# Mutational analysis of a nanobody designed against a bacterial N-acetyltransferase domain protein

The target, from a bacterial N-acetyltransferase domain-containing protein: MSPKTREAAEKGLPNALFTVTLYDKDRLIGMGRVIGDGGTVFQIVDIAVLKSYQGQGYGSLIMEHIMQYIKGVAVESTYVSLIADYPADKLYTKFGFIPTEPDSGGMYIKY

The starting binder, a 124-residue nanobody (VHH): QVKLEESGGGLVQAGGSLRLSCAASERTVVNYLMAWFRQAPGAEREFVAVISPLGGFTYYADSVKGRFTISRDNAKVTVYLQMNNLKREDTAVYFCAVQVERIRLEPAEEYDYWGQGTQVTVSS

In silico complex, binder last:
Amino acid sequence: MSPKTREAAEKGLPNALFTVTLYDKDRLIGMGRVIGDGGTVFQIVDIAVLKSYQGQGYGSLIMEHIMQYIKGVAVESTYVSLIADYPADKLYTKFGFIPTEPDSGGMYIKY
Amino acid sequence: QVKLEESGGGLVQAGGSLRLSCAASERTVVNYLMAWFRQAPGAEREFVAVISPLGGFTYYADSVKGRFTISRDNAKVTVYLQMNNLKREDTAVYFCAVQVERIRLEPAEEYDYWGQGTQVTVSS
Repeated sequence: MSPKTREAAEKGLPNALFTVTLYDKDRLIGMGRVIGDGGTVFQIVDIAVLKSYQGQGYGSLIMEHIMQYIKGVAVESTYVSLIADYPADKLYTKFGFIPTEPDSGGMYIKY
Repeated sequence: QVKLEESGGGLVQAGGSLRLSCAASERTVVNYLMAWFRQAPGAEREFVAVISPLGGFTYYADSVKGRFTISRDNAKVTVYLQMNNLKREDTAVYFCAVQVERIRLEPAEEYDYWGQGTQVTVSS
């Protein structure tokens, strides 16, 4: 989970296609977001569960909601991607995500 | 406009079992979080159990954990509550509920649609 500046969050969060938030009482304990163009490319970002709540299935709960949203909007040729922070790949494999290697890999620039 | 209809309530002896069902009027309900709550006389509505849209996540109140099992059958647009080893303190009206937006598992005020309730009475 990468921190965001307030300026980046103010610019970006209103443009998410779908956002999931999970609470324990009034405490925000998990989230996930879907961004993209609404048709051809979607990216799942900001999947996070607070450390003390990890290992209890909350990541799968968040992913179920995200996958149901995507299922409702995806069409033929829709591409859905994510960058899996180690060791979260097992969570995403459960939902059908596969590594792009060796044919391709992830690349980034951070400002 | 989602309608939820509970059934399966009744009188049962302590130690016994009962299965509640909740059928939804709209197929869109298969995409949502579904839960059971209960309300004993003179008490506030209390969270019992919740199940995720695909059934892969379940969560229970401590008072029922190990005794109650929530499940769903999305082909029938129905959620179930299997209640085993019933105790007198389980006596209540049981309500089925659906949460459409952000996920808050336990607070009743976060649930958007409710059934009419079905009475469960546990006798000695």

The site spanned a helical face of the target, including Y58, L61, E64, H65 and Q68, and a strand from V20 to Y23 with its following loop. The binder's CDR1 and CDR2 loops met the helical face, while CDR3 paired with the strand. Residues are numbered sequentially along each chain, not by an antibody scheme.

All structures and effects on binding were computed, not measured. Each step was compared with the parent sequence, meaning the best design up to that point.

## 1. L54->T

Binder L54, in CDR2, lay against target E64 and Q68 and hydrogen-bonded to E64 through its backbone. The L54->T variant was predicted to perform far worse than the parent sequence and was dropped. No reliable binding pose emerged. The shorter, more polar threonine probably covered the helix less well than leucine.

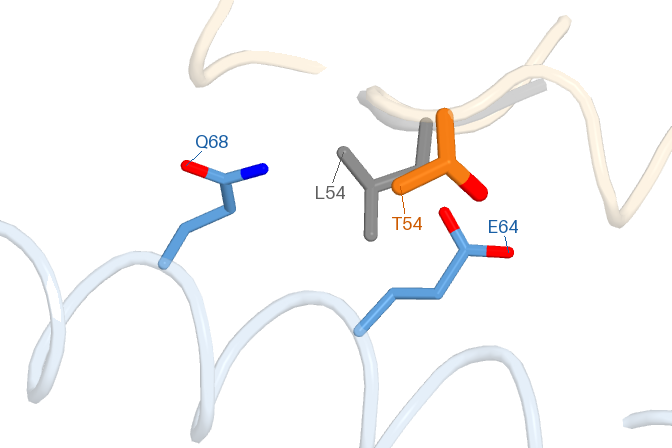
L54->T near target E64 and Q68, with the old side chain in gray, the new one in orange and target residues in blue. Only one of the repeated predictions is pictured each time, with dashes for its possible hydrogen bonds; the text goes by what most predictions agree on, which may be fewer bonds.

## 2. R102->A

Binder R102, in CDR3, only grazed target T21 and Y23. The computed result for R102->A was an improvement, and the mutation was carried forward. A102 rested on target H65, and binder R104 gained a hydrogen bond to the target K25 backbone, although binder I103 lost packing against target V20, L22 and L61. Removing a long, charged side chain with little to engage may have let the loop settle more easily.

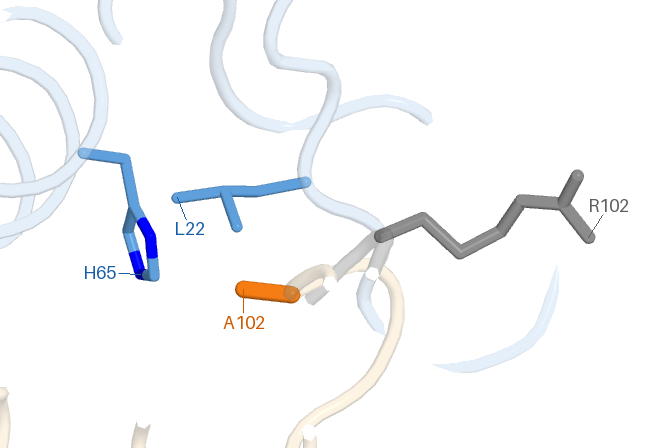
R102->A with target L22 and H65, the old binder overlaid on the new pose.

## 3. Y59->F

Binder Y59, in CDR2, made marginal contact with target Y58. With Y59->F, affinity was expected to stay about the same, and the parent sequence was kept. F59 made the same marginal contact, suggesting that the hydroxyl contributed little.

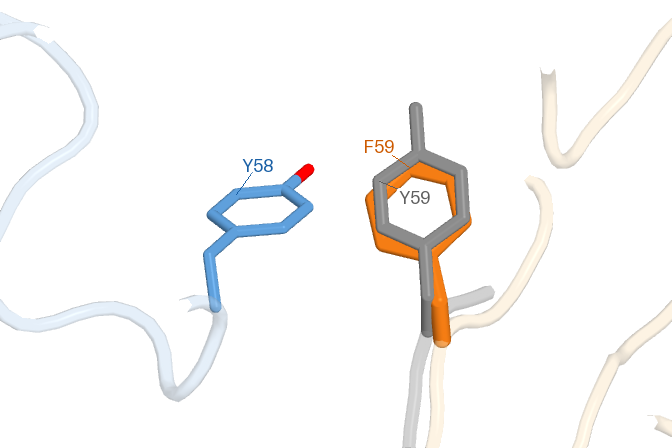
Y59->F beside target Y58.

## 4. G55->R

Binder G55, in CDR2, lay just within reach of target E64. Introduced here, G55->R was a large setback for predicted binding and was discarded. The variant could not be placed on the target with confidence. Although arginine can pair with glutamate, this turn may have needed glycine's small size or backbone freedom.

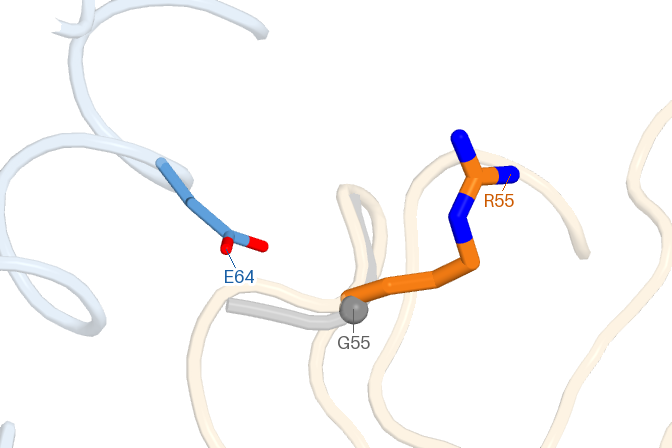
G55->R near target E64.

## 5. I103->V

Binder I103, in CDR3, shared a backbone-to-backbone hydrogen bond with target Y23. I103->V was predicted to leave the binder about as able to bind as before, and was not adopted. V103 kept the bond and also packed against Y23. Both residues are β-branched and suit an extended backbone, which probably preserved the strand pairing.

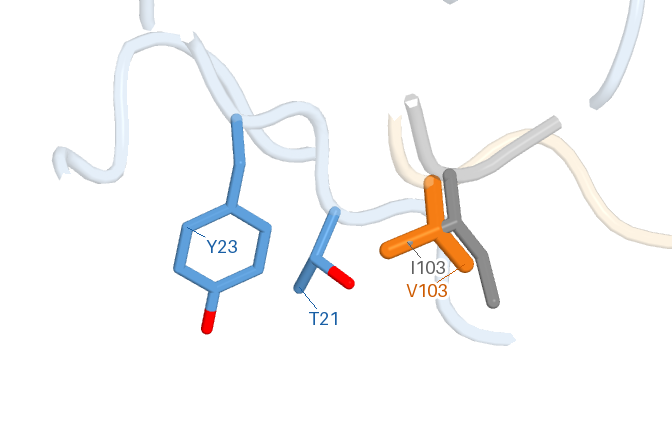
I103->V with target T21 and Y23.

## 6. L33->Y

Binder L33, in CDR1, lightly touched target L61 and H65. In the model, the L33->Y variant performed far worse than the parent sequence and was rejected. It gave no dependable pose. The space beside the helix may have been too tight for an aromatic ring.

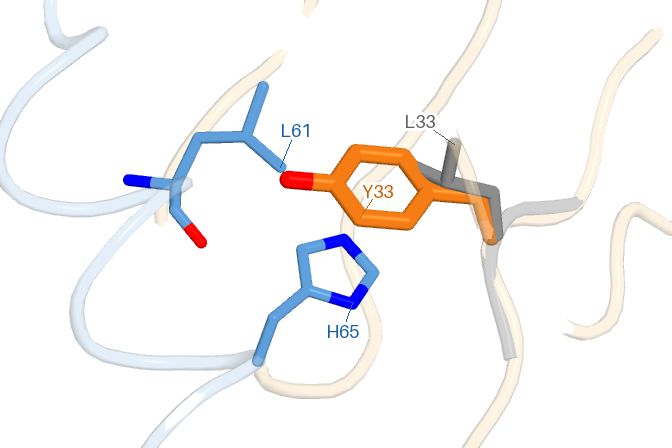
L33->Y with target L61 and H65, the variant overlaid on the earlier design's pose.

## 7. R104->W

Binder R104, in CDR3, lay on target Y23 and hydrogen-bonded to the target K25 backbone. The predicted result for R104->W was a setback, so arginine stayed.

W104 packed against target Y23, K25 and D26 but lacked the hydrogen bond. Elsewhere, binder G55 gained a backbone bond to target E64, and binder A102 moved from target H65 to Y23. Binder I103 regained target V20, while binder L105 left target L61. The added packing apparently did not make up for losing a flexible, positive hydrogen-bond donor near the acidic D26.

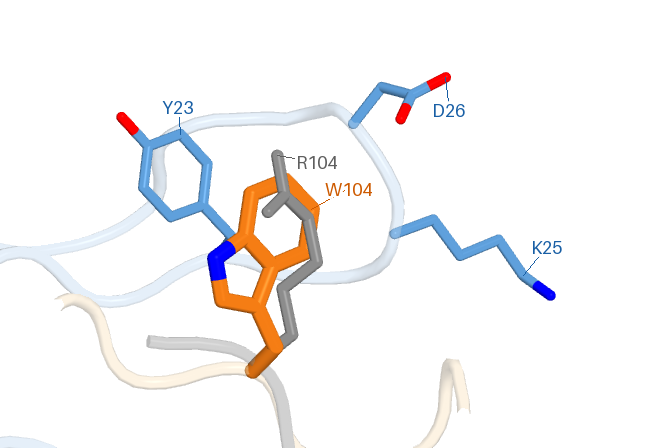
R104->W with target Y23, K25 and D26.

## 8. P53->E

Binder P53, in CDR2, sat against target H65. With P53->E, affinity was expected to fall sharply, and the mutation was dropped. E53 kept that contact and added a hydrogen bond to H65, but brought its negative charge close to target E64. Repulsion, perhaps together with the loss of proline's rigidity, probably outweighed the new bond.

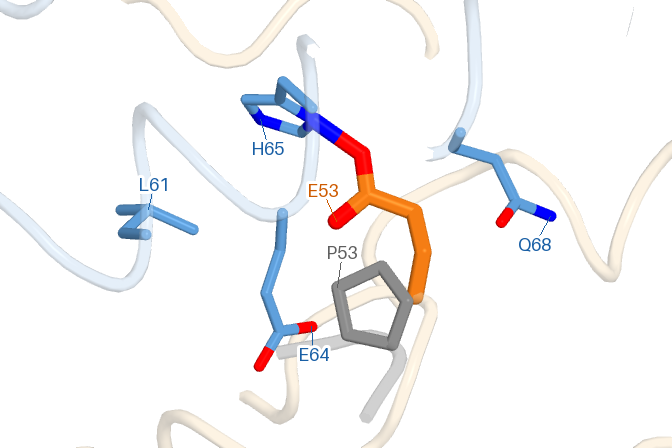
P53->E among target L61, E64, H65 and Q68.

## 9. F57->M

Binder F57, in CDR2, covered target G57, Y58 and L61. In this binder, F57->M was a major setback for modelled binding and was not kept. No well-defined complex was obtained. Methionine is also hydrophobic, but its flexible chain probably could not replace a broad, flat ring on this patch.

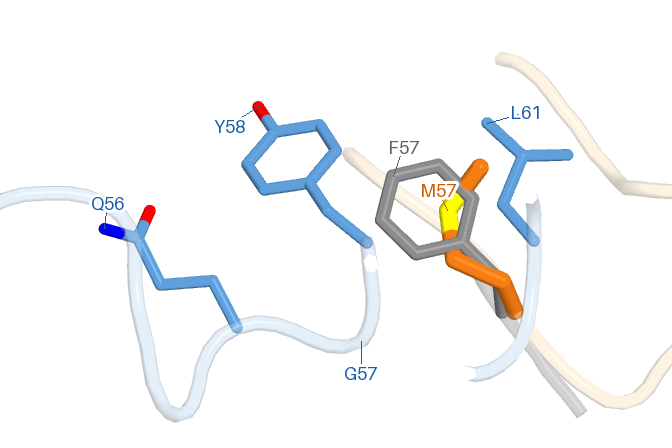
Binder F57->M with target Q56, G57, Y58 and L61.

## 10. L54->I

In the parent sequence, binder L54 packed against target E64 and bonded to it through the backbone. L54->I was predicted to leave binding essentially unchanged, so leucine remained.

I54 kept both contacts and reached target Q68, while binder G55, A102, I103 and L105 changed contacts as in step 7. Since isoleucine is β-branched like threonine, the loss in step 1 more likely reflected size or polarity than branching.

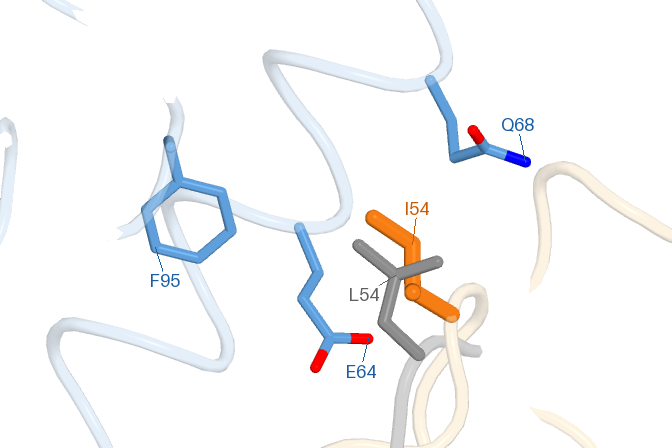
L54->I with target E64, Q68 and F95.

## 11. Y59->L

Binder Y59 still only brushed target Y58. The Y59->L variant was computed to perform on par with the parent sequence and was not adopted. L59 had no persistent target contact. Binder L33 gained packing on target H65, binder G55 bonded to target E64, and binder A102 shifted from target H65 to Y23. Together with step 3, this suggested that the interface did not depend on a ring at position 59.

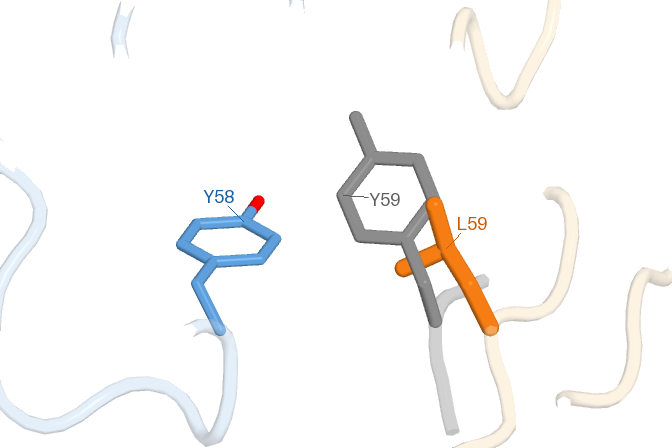
Y59->L near target Y58.

## 12. E110->G

Binder E110, in CDR3, had no stable contact with the target. The predicted result for E110->G was an improvement, and it entered the parent sequence.

G110 made no stable contact either. Binder G55 gained a backbone bond to target E64, binder A102 exchanged target H65 for Y23, binder I103 regained target V20, and binder L105 lost target L61. The same shifts had accompanied a setback in step 7 and a neutral result in step 10, so the contacts did not explain the gain.

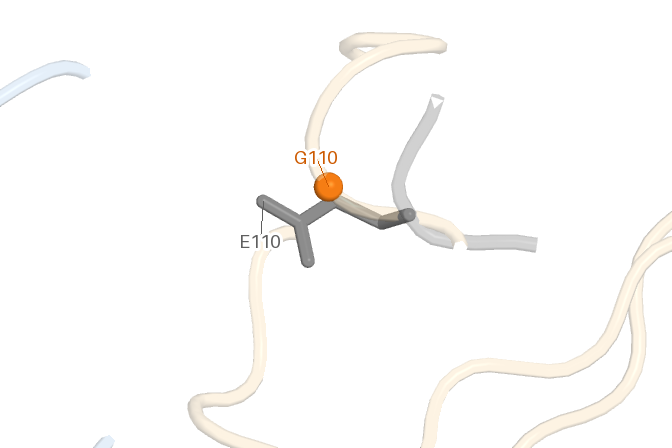
E110->G, with no target residue close enough to be drawn.

## 13. V30->T, L54->S and I103->L

Binder V30, in CDR1, made a backbone hydrogen bond to target Q68. Binder L54 bonded to target E64 and lay against E64 and Q68. Binder I103 paired with the backbone of target T21 and Y23 and packed against target V20, L22, L61 and H65. With V30->T, L54->S and I103->L together, affinity was expected to drop steeply, and none was kept.

T30 lost its contact and S54 traded packing for another hydrogen bond to E64, whereas L103 retained isoleucine's contacts. Binder G55 and G56 lost their bonds to E64, and binder N31 its packing on Q68. Binder P53 gained Q68, and binder L105 gained target L22 and Y58. A weakened hold around E64 would fit step 1, but no single mutation could be blamed.

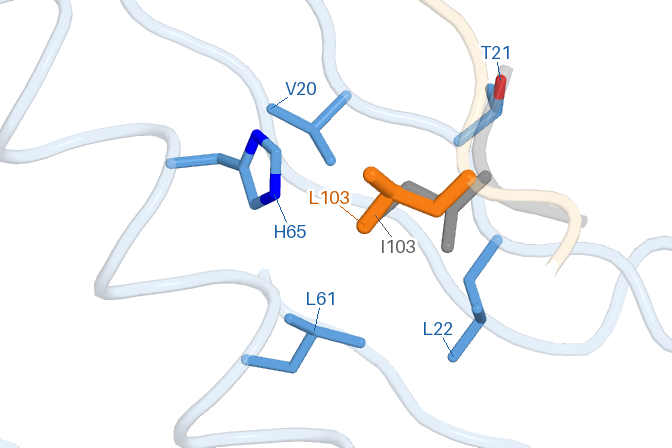
I103->L with target V20, T21, L22, L61 and H65.

## 14. G55->I

Binder G55 by now formed a backbone hydrogen bond to target E64. Introducing G55->I was a severe setback for predicted binding, and glycine was retained. As with arginine, no trustworthy pose was found. Similar losses with charged and hydrophobic side chains pointed to crowding or backbone strain as the likely cause.

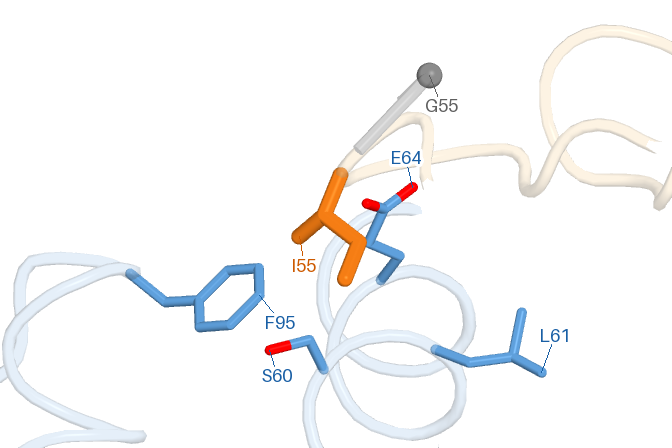
G55->I with target S60, L61, E64 and F95, the variant overlaid on the earlier design's pose.

## 15. S52->G

Binder S52, in CDR2, hydrogen-bonded to target E64. S52->G was predicted to leave the binder better able to bind, and was carried forward.

G52 only skimmed target L61 and E64. However, the backbone of binder F57 now bonded to E64, and binder P53 gained packing on target E64 and Q68, while binder V30 lost its bond to Q68. Removing the serine side chain may have let the loop close around the glutamate, with a backbone group standing in for the hydroxyl.

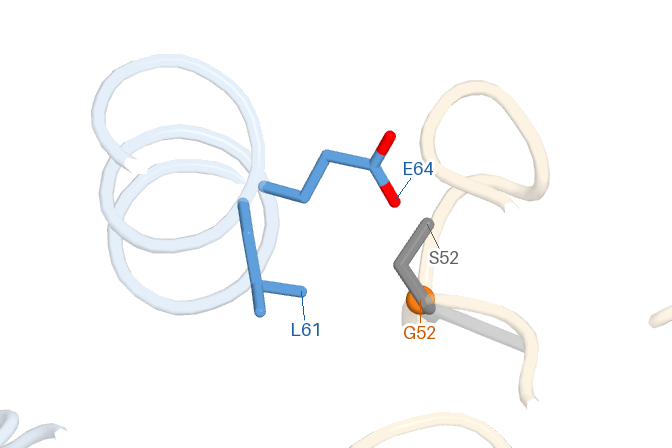
S52->G near target L61 and E64.

## 16. V30->P, E101->G and A102->D

Binder V30 grazed target Q68. In CDR3, E101 had no lasting target contact, and A102 lay on target Y23. The variant combining V30->P, E101->G and A102->D was predicted to perform better than the parent sequence, and all three were kept.

P30 still grazed Q68 and G101 remained unengaged, while D102 kept the Y23 contact and added a hydrogen bond to target T21. Binder N31 exchanged packing on Q68 for a backbone bond, binder L33 gained target H65, and binder L105 lost target Y58. The aspartate's new bond plausibly helped, but its effect was not separated from those of the other mutations.

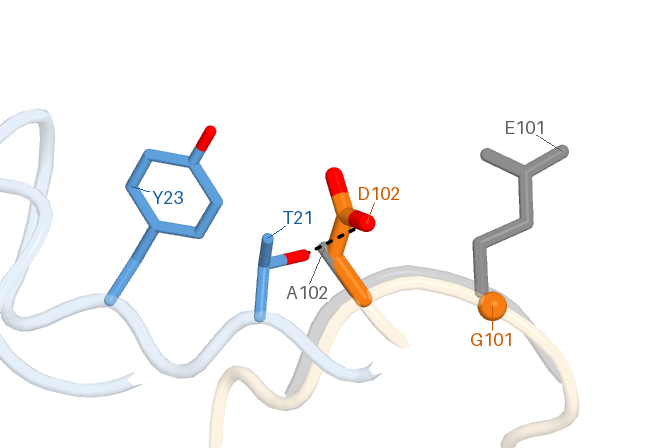
A102->D and E101->G with target T21 and Y23.

## The final design and what the predictions favored

The best design overall came from step 16: QVKLEESGGGLVQAGGSLRLSCAASERTVPNYLMAWFRQAPGAEREFVAVIGPLGGFTYYADSVKGRFTISRDNAKVTVYLQMNNLKREDTAVYFCAVQVGDIRLEPAEGYDYWGQGTQVTVSS

It differed from the start by V30->P, S52->G, E101->G, R102->D and E110->G. It was predicted to bind far better than the starting nanobody, with a confidently modelled interface.

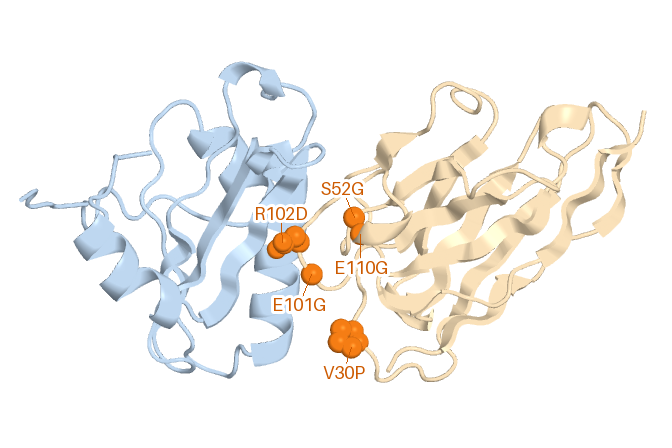
The final complex, with the target in pale blue, the binder in pale orange and side chains that differ from the start as orange spheres.

On the helical face, the predictions favored a compact CDR2 that held target E64 through the backbones of binder L54, G55, G56 and F57. This went with glycine at binder positions 52 and 55, proline at 53, leucine or isoleucine at 54, and an aromatic ring at 57 over target G57, Y58 and L61. Binder N31 and L33 added contacts with target Q68 and H65, respectively.

Along the strand, they favored backbone pairing between binder position 103 and target T21 and Y23, with isoleucine or valine as the side chain. Binder position 102 preferred a short residue, alanine or (alongside other mutations) aspartate, and 104 preferred arginine to tryptophan. Position 59 was tolerant, and glycine at 110 helped for reasons the contacts left unclear.

The predictions disfavored bulky replacements at binder positions 33 and 55, a negative charge at 53 beside target E64, a small polar residue at 54, and loss of the ring at 57.